Substitutions in a minibinder against a Streptomyces thioesterase

The target is a thioesterase from Streptomyces.

Target sequence: MTFFTFECPIRWSDMDANGHVNNAVYARYLEETRVNMFADLVPSDPQERLRQNFVVSEQTMKFLQPLVYRTEPVAIVARVTGMKAVSFSLECEIQDDQATYLKASTLMAAYDSTQGRVRRLTAAERDSLSRFTECRDSLAA

Starting binder sequence: SRERTVRIVPSDFLLIADEFDDAYDEAKAAGLSDDDAAARADAAVEEWERRHGPVQPDSVVVEVN

Structure prediction before any mutation:
Amino acid sequence: MTFFTFECPIRWSDMDANGHVNNAVYARYLEETRVNMFADLVPSDPQERLRQNFVVSEQTMKFLQPLVYRTEPVAIVARVTGMKAVSFSLECEIQDDQATYLKASTLMAAYDSTQGRVRRLTAAERDSLSRFTECRDSLAA
Amino acid sequence: SRERTVRIVPSDFLLIADEFDDAYDEAKAAGLSDDDAAARADAAVEEWERRHGPVQPDSVVVEVN
Repeated sequence: MTFFTFECPIRWSDMDANGHVNNAVYARYLEETRVNMFADLVPSDPQERLRQNFVVSEQTMKFLQPLVYRTEPVAIVARVTGMKAVSFSLECEIQDDQATYLKASTLMAAYDSTQGRVRRLTAAERDSLSRFTECRDSLAA
Repeated sequence: SRERTVRIVPSDFLLIADEFDDAYDEAKAAGLSDDDAAARADAAVEEWERRHGPVQPDSVVVEVN
């Protein structure tokens, strides 16, 4: 089983008035992680992308320690913790060798934007997501 | 800030995905094929939408320690 890791740049403009990454910006870091994690699933045809979309159904973030600007990226580690017919769950941590800054749980739904409906995960999507699933830990059970 | 204008998954997406998955799992347990289970789950979602109206934009759940 493999965790996905994204090295996320921190931008000076991400800081709020208190000198820490704005809480809302963490959601964008998590989104960038998902975009990179699922890059191989994005159809090359733009019309097909609308039919094979994903949306966030729910996201919970726990802010553990403030993250401040630096030139080095921060690591975002992600794993798939459950899959159903139209949904899957991600657990993410934003961390480095000094601290864990944020933990997040994200529920994703497969969505067909052309029909405005949830849709089943395809076989290719299930295969790709399974690379990041904890084999010894059957959380969906 | 952009958090006030975040394009939000409507809170109904959580409920619609749960409705589909629950109905799908029940149909599979009853022995239906994947396609028949999906059709039944689609019907369950359509009934939910008839009762609750069009999906509205927006909720983001934020939990702060």

All structures and binding outcomes described here are computed predictions, not experimental measurements.

Round 1. The interface after p.Phe13Tyr is predicted to be about as stable as before. In the binder's first helix, Tyr13 rests against target Val55 and Tyr111 just as phenylalanine does. The shared aromatic ring appears sufficient, and the starting design remains the running best.

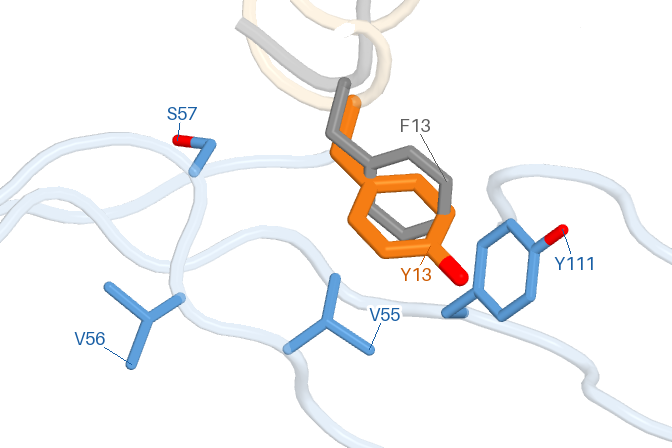
Binder p.Phe13Tyr with target Val55, Val56, Ser57 and Tyr111, showing the old side chain in gray, the new one in orange and target residues in blue. These views use one predicted model apiece and draw its polar contacts as dashes; the text goes by what most predictions agree on, which may be fewer bonds.

Round 2. Per the model, p.Tyr24Leu with p.Glu46Lys probably lowers affinity greatly. In the running best, Tyr24 of the first helix lies against target Ala85, and Glu46 of the second forms a salt bridge with target Arg117. The variant cannot be placed reliably on the target, so the effects of losing the ring and reversing the charge cannot be separated.

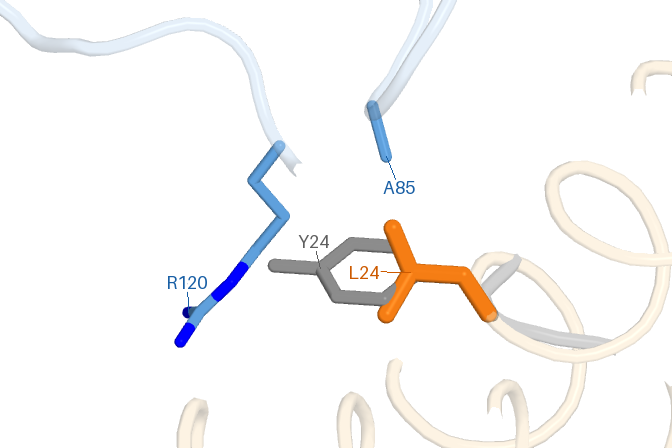
Binder p.Tyr24Leu, overlaid on the earlier pose, with target Ala85 and Arg120.

Round 3. The variant carrying p.Pro10Phe and p.Glu46Arg is predicted to perform far better than the running best. Pro10, in the binder's first strand, has no consistent target contact, whereas Phe10 touches target Val56 and Ser57 and forms a backbone hydrogen bond with Ser57. Proline lacks an amide hydrogen, so replacing it plausibly extends strand pairing. Arg46 trades the salt bridge for contact with the like-charged target Arg117. Neither substitution is tested alone, and both are carried forward.

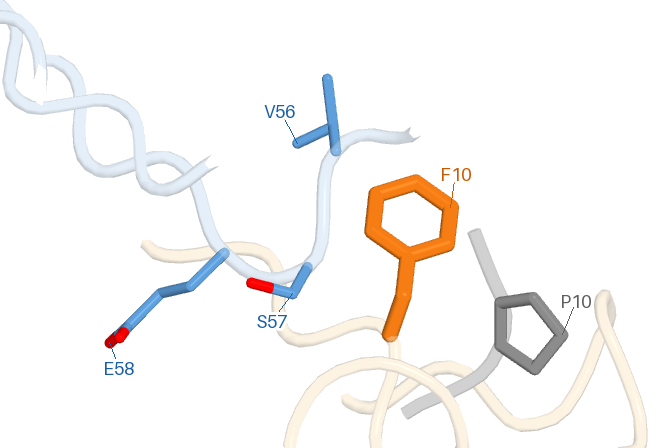
Binder p.Pro10Phe with target Val56, Ser57 and Glu58.

Round 4. For p.Phe13Asn with p.Glu49Tyr, we would expect binding to be much weaker than the running best's. Asn13 keeps target Val55 and Ser57 and hydrogen-bonds to the Val56 backbone, but loses Tyr111. In the second helix, Tyr49 contacts target Arg117 and hydrogen-bonds to the Gly116 backbone, both of which glutamate only grazes. The new bonds may fail to offset the lost aromatic packing, although either substitution could be responsible.

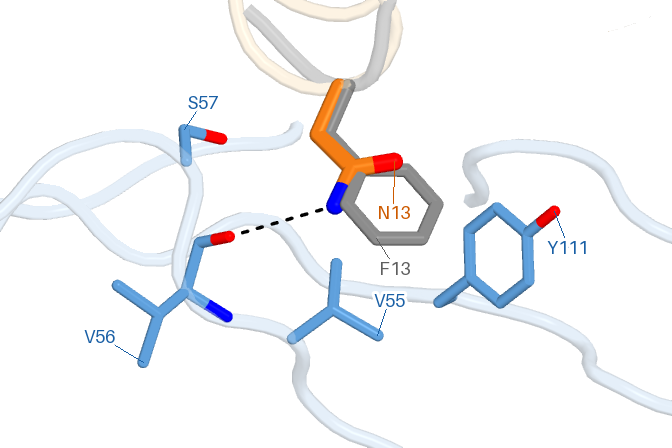
Binder p.Phe13Asn with target Val55, Val56, Ser57 and Tyr111.

Round 5. The predicted effect of p.Asp21Thr is to reduce binding sharply. From the first helix, Asp21 contacts target Lys84 and hydrogen-bonds to Ser87 and the backbone of Ala85 and Val86. Thr21 merely brushes Lys84 and Val86, while binder Arg7 gains a contact with target Glu58. A carboxylate can accept several hydrogen bonds from this loop, an arrangement that one hydroxyl probably cannot reproduce.

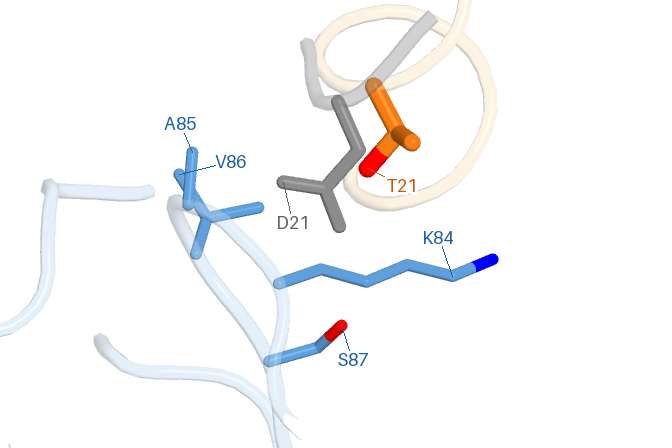
Binder p.Asp21Thr with target Lys84, Ala85, Val86 and Ser87.

Round 6. The modelled interface after p.Val9Asn is much less stable. Val9, in the binder's first strand, sits against target Glu58, whereas Asn9 makes only glancing contact with Ser57 and Glu58. Asparagine is more polar and less suited to a strand, which may loosen both packing and pairing.

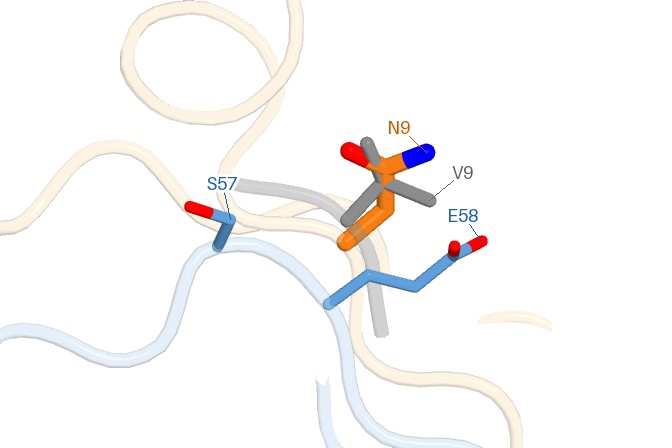
Binder p.Val9Asn with target Ser57 and Glu58.

Round 7. Per the model, p.Ile16Leu probably lowers affinity. Ile16 of the first helix packs against target Val118, which leucine scarcely reaches. The two side chains are equal in size and similarly hydrophobic, so the position of the branch seems to matter.

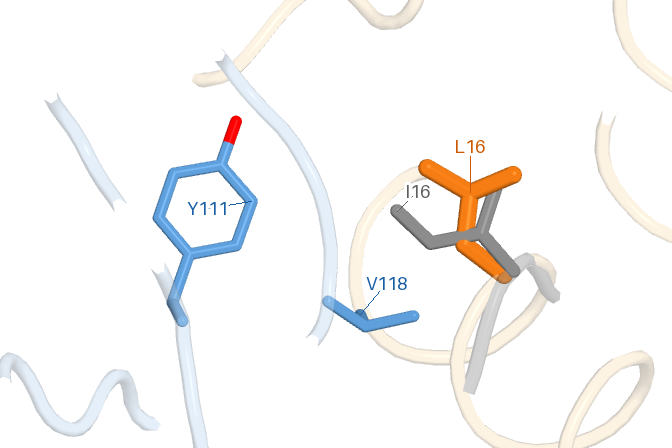
Binder p.Ile16Leu with target Tyr111 and Val118.

Round 8. The p.Tyr24Glu variant is predicted to perform far worse than the running best. A charged side chain replaces the ring covering target Ala85, and no dependable binding pose emerges. Together with round 2, this suggests that the position needs a broad aromatic surface, although only here is it changed alone.

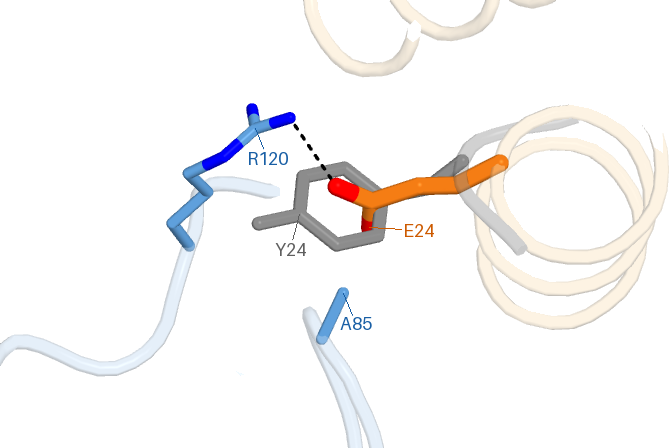
Binder p.Tyr24Glu with target Ala85 and Arg120.

Round 9. For p.Ser11Val, we would expect binding to be stronger than the running best's. Neither residue, at the start of the first helix, contacts the target consistently, and binder Arg46 stops packing against target Arg117 while remaining nearby. The contacts do not explain the gain. The substitution is carried forward.

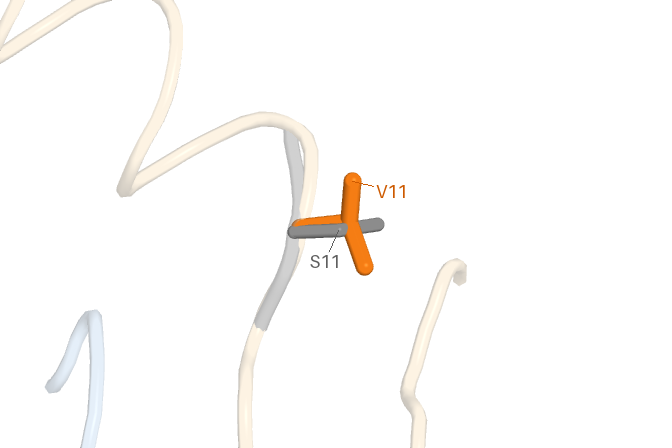
Binder p.Ser11Val, with no target residue near enough to be drawn.

Round 10. The computed effect of p.Val9Tyr is to reduce binding. Tyr9 retains the contact with target Glu58, and binder Arg7 gains a hydrogen bond to target Thr60, so the contacts leave the loss unexplained. As both asparagine and tyrosine fare worse, a compact, branched side chain may fit this strand position best.

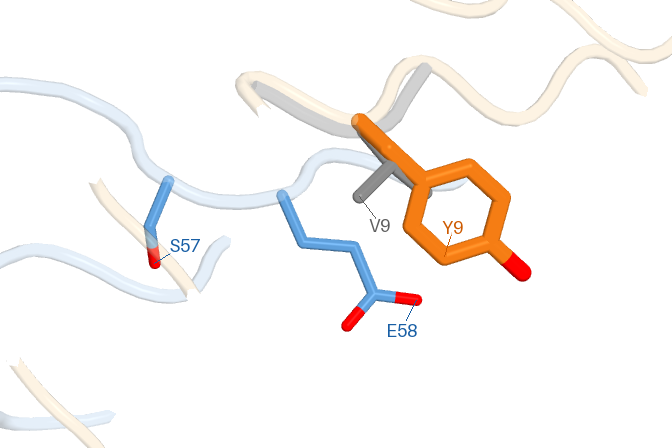
Binder p.Val9Tyr with target Ser57 and Glu58.

Round 11. The interface after p.Phe10Arg with p.Glu49Gln is predicted to be about as stable as before. Arg10 preserves the packing and backbone bond with target Ser57, and hydrogen-bonds to the Val56 backbone where phenylalanine packs against that residue. Gln49, like glutamate, only skims target Gly116 and Arg117. Backbone pairing may therefore matter more than the ring at position 10. The running best is unchanged.

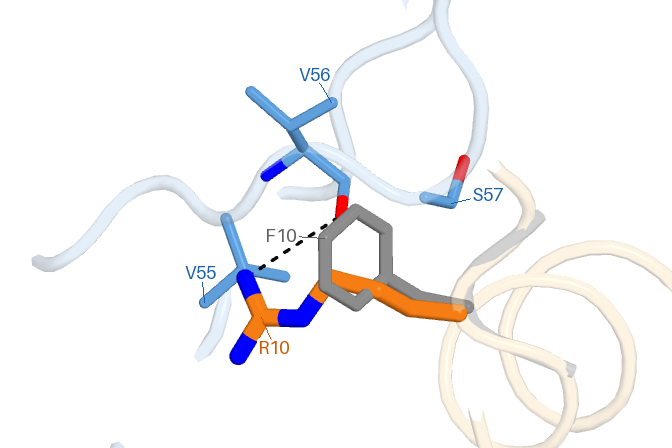
Binder p.Phe10Arg with target Val55, Val56 and Ser57.

Round 12. Per the model, p.Phe13Tyr with p.Glu19Ala probably leaves affinity much as it is. Tyr13 keeps the contacts with target Val55, Ser57 and Tyr111, and position 19 of the first helix has no lasting target contact as either residue. Binder Glu49 gains a salt bridge with target Arg117 without evident net benefit. Neither substitution is kept.

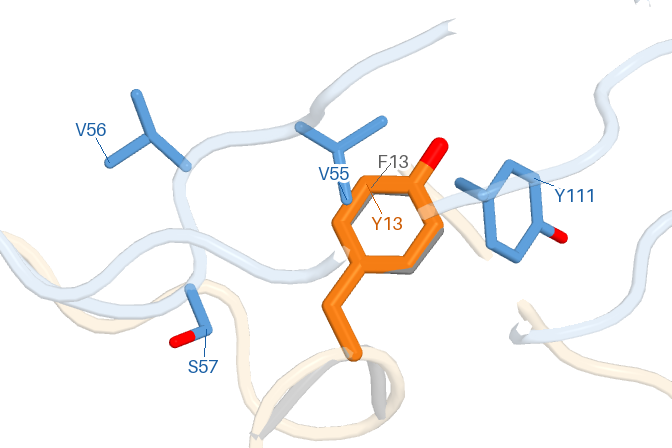
Binder p.Phe13Tyr with target Val55, Val56, Ser57 and Tyr111.

Round 13. The p.Asp21Leu variant is predicted to perform far worse than the running best, and its position on the target becomes uncertain. Leucine cannot accept the hydrogen bonds that aspartate receives from target Ala85, Val86 and Ser87. As with threonine, loss of the carboxylate is the likely cause.

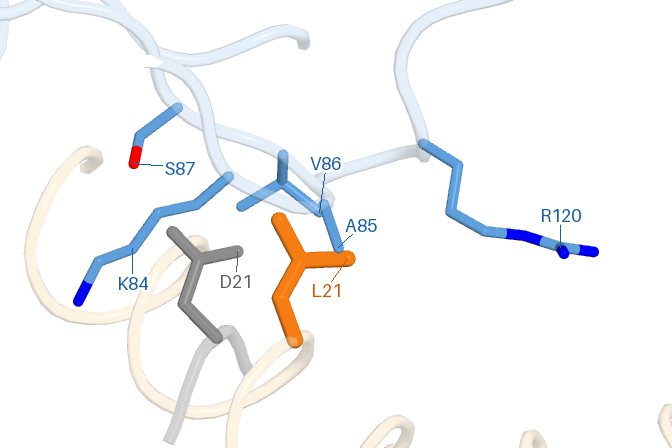
Binder p.Asp21Leu, overlaid on the earlier pose, with target Lys84, Ala85, Val86, Ser87 and Arg120.

Round 14. For p.Ile8Asn, we would expect binding to be much weaker than the running best's. Ile8 forms a backbone hydrogen bond with target Gln59, whereas Asn8 has no persistent target contact. Binder Arg4 and Val6 also lose their backbone bonds to target Phe63 and Met61, and binder Glu3 leaves target Leu64. Isoleucine probably holds the strand in a shape suitable for pairing, so one side chain affects the whole segment.

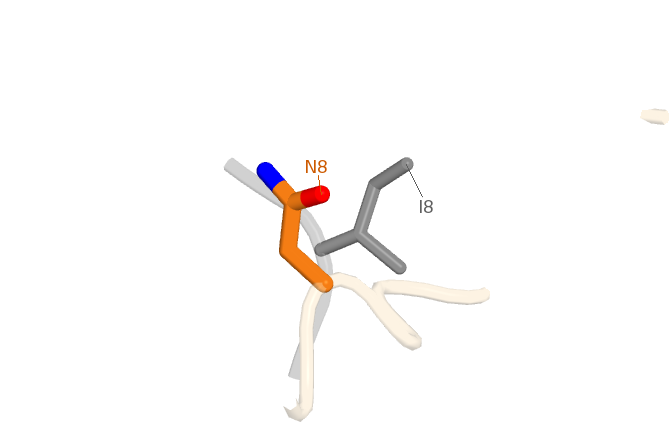
Binder p.Ile8Asn, with the earlier binder overlaid on the new pose and no target residue near enough to be drawn.

Round 15. The predicted effect of p.Arg4Gln with p.Arg46Gln on binding is essentially nil. Gln4, in the first strand, keeps the backbone bond to target Phe63 and adds a hydrogen bond to target Asn23. Gln46 removes the like-charge pairing with target Arg117 and hardly contacts it. Neither arginine appears essential, unless opposing effects cancel, and the running best stands.

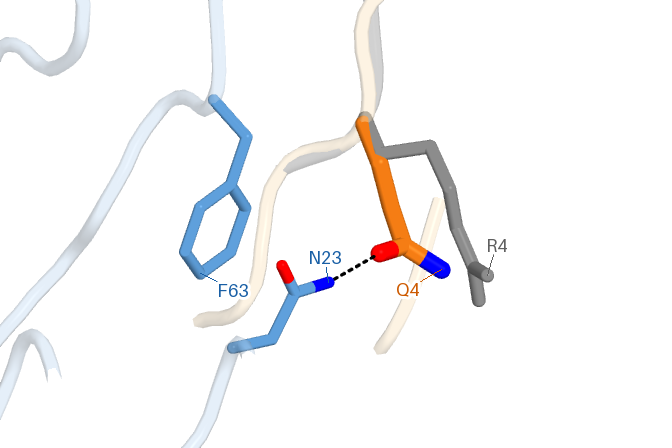
Binder p.Arg4Gln with target Asn23 and Phe63.

Round 16. The modelled interface after p.Phe13Tyr with p.Asp35Glu is about as stable as before. Tyr13 again keeps target Val55, Ser57 and Tyr111. In the second helix, the longer Glu35 loses aspartate's salt bridge with target Arg120, suggesting that this bridge contributes little. Neither substitution is kept.

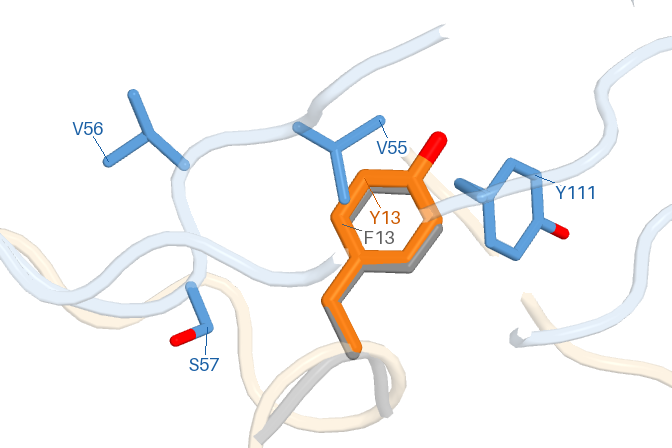
Binder p.Phe13Tyr with target Val55, Val56, Ser57 and Tyr111.

The best design overall is that of round 9, carrying p.Pro10Phe, p.Ser11Val and p.Glu46Arg. It is predicted to bind far better than the starting design, through a confidently modelled interface.

Final binder sequence: SRERTVRIVFVDFLLIADEFDDAYDEAKAAGLSDDDAAARADAAVREWERRHGPVQPDSVVVEVN

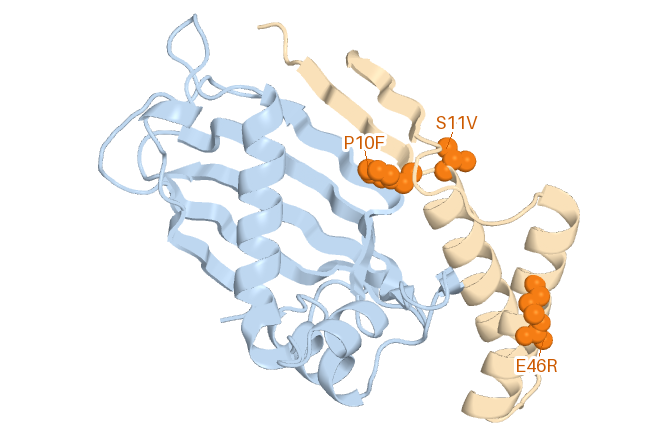
The final complex, with the target in pale blue, the binder in pale orange and side chains that differ from the start as orange spheres.

Against this target, the predictions favor a strand that pairs through binder positions 4, 6, 8 and 10 with the backbone of target Phe63, Met61, Gln59 and Ser57. The branched, hydrophobic Ile8 and Val9 are preferred, and asparagine at either position or tyrosine at 9 is best avoided. Position 10 seems to need a residue other than proline, with phenylalanine and arginine both accommodated. Valine is favored over serine at 11, for reasons that remain unclear.

In the first helix, the predictions favor phenylalanine or tyrosine at 13 against target Val55 and Tyr111, isoleucine over leucine at 16 against Val118, aspartate at 21 for the Ala85–Ser87 segment, and tyrosine at 24 over Ala85. Binder Leu14 and Phe20 also pack at the interface but are untested. Salt bridges from binder positions 35, 46 and 49 to target Arg120 and Arg117 appear secondary, and added hydrogen bonds do not by themselves improve predicted binding. The changes most clearly disfavored are those that disrupt strand pairing, remove the Asp21 carboxylate or give up the Tyr24 ring.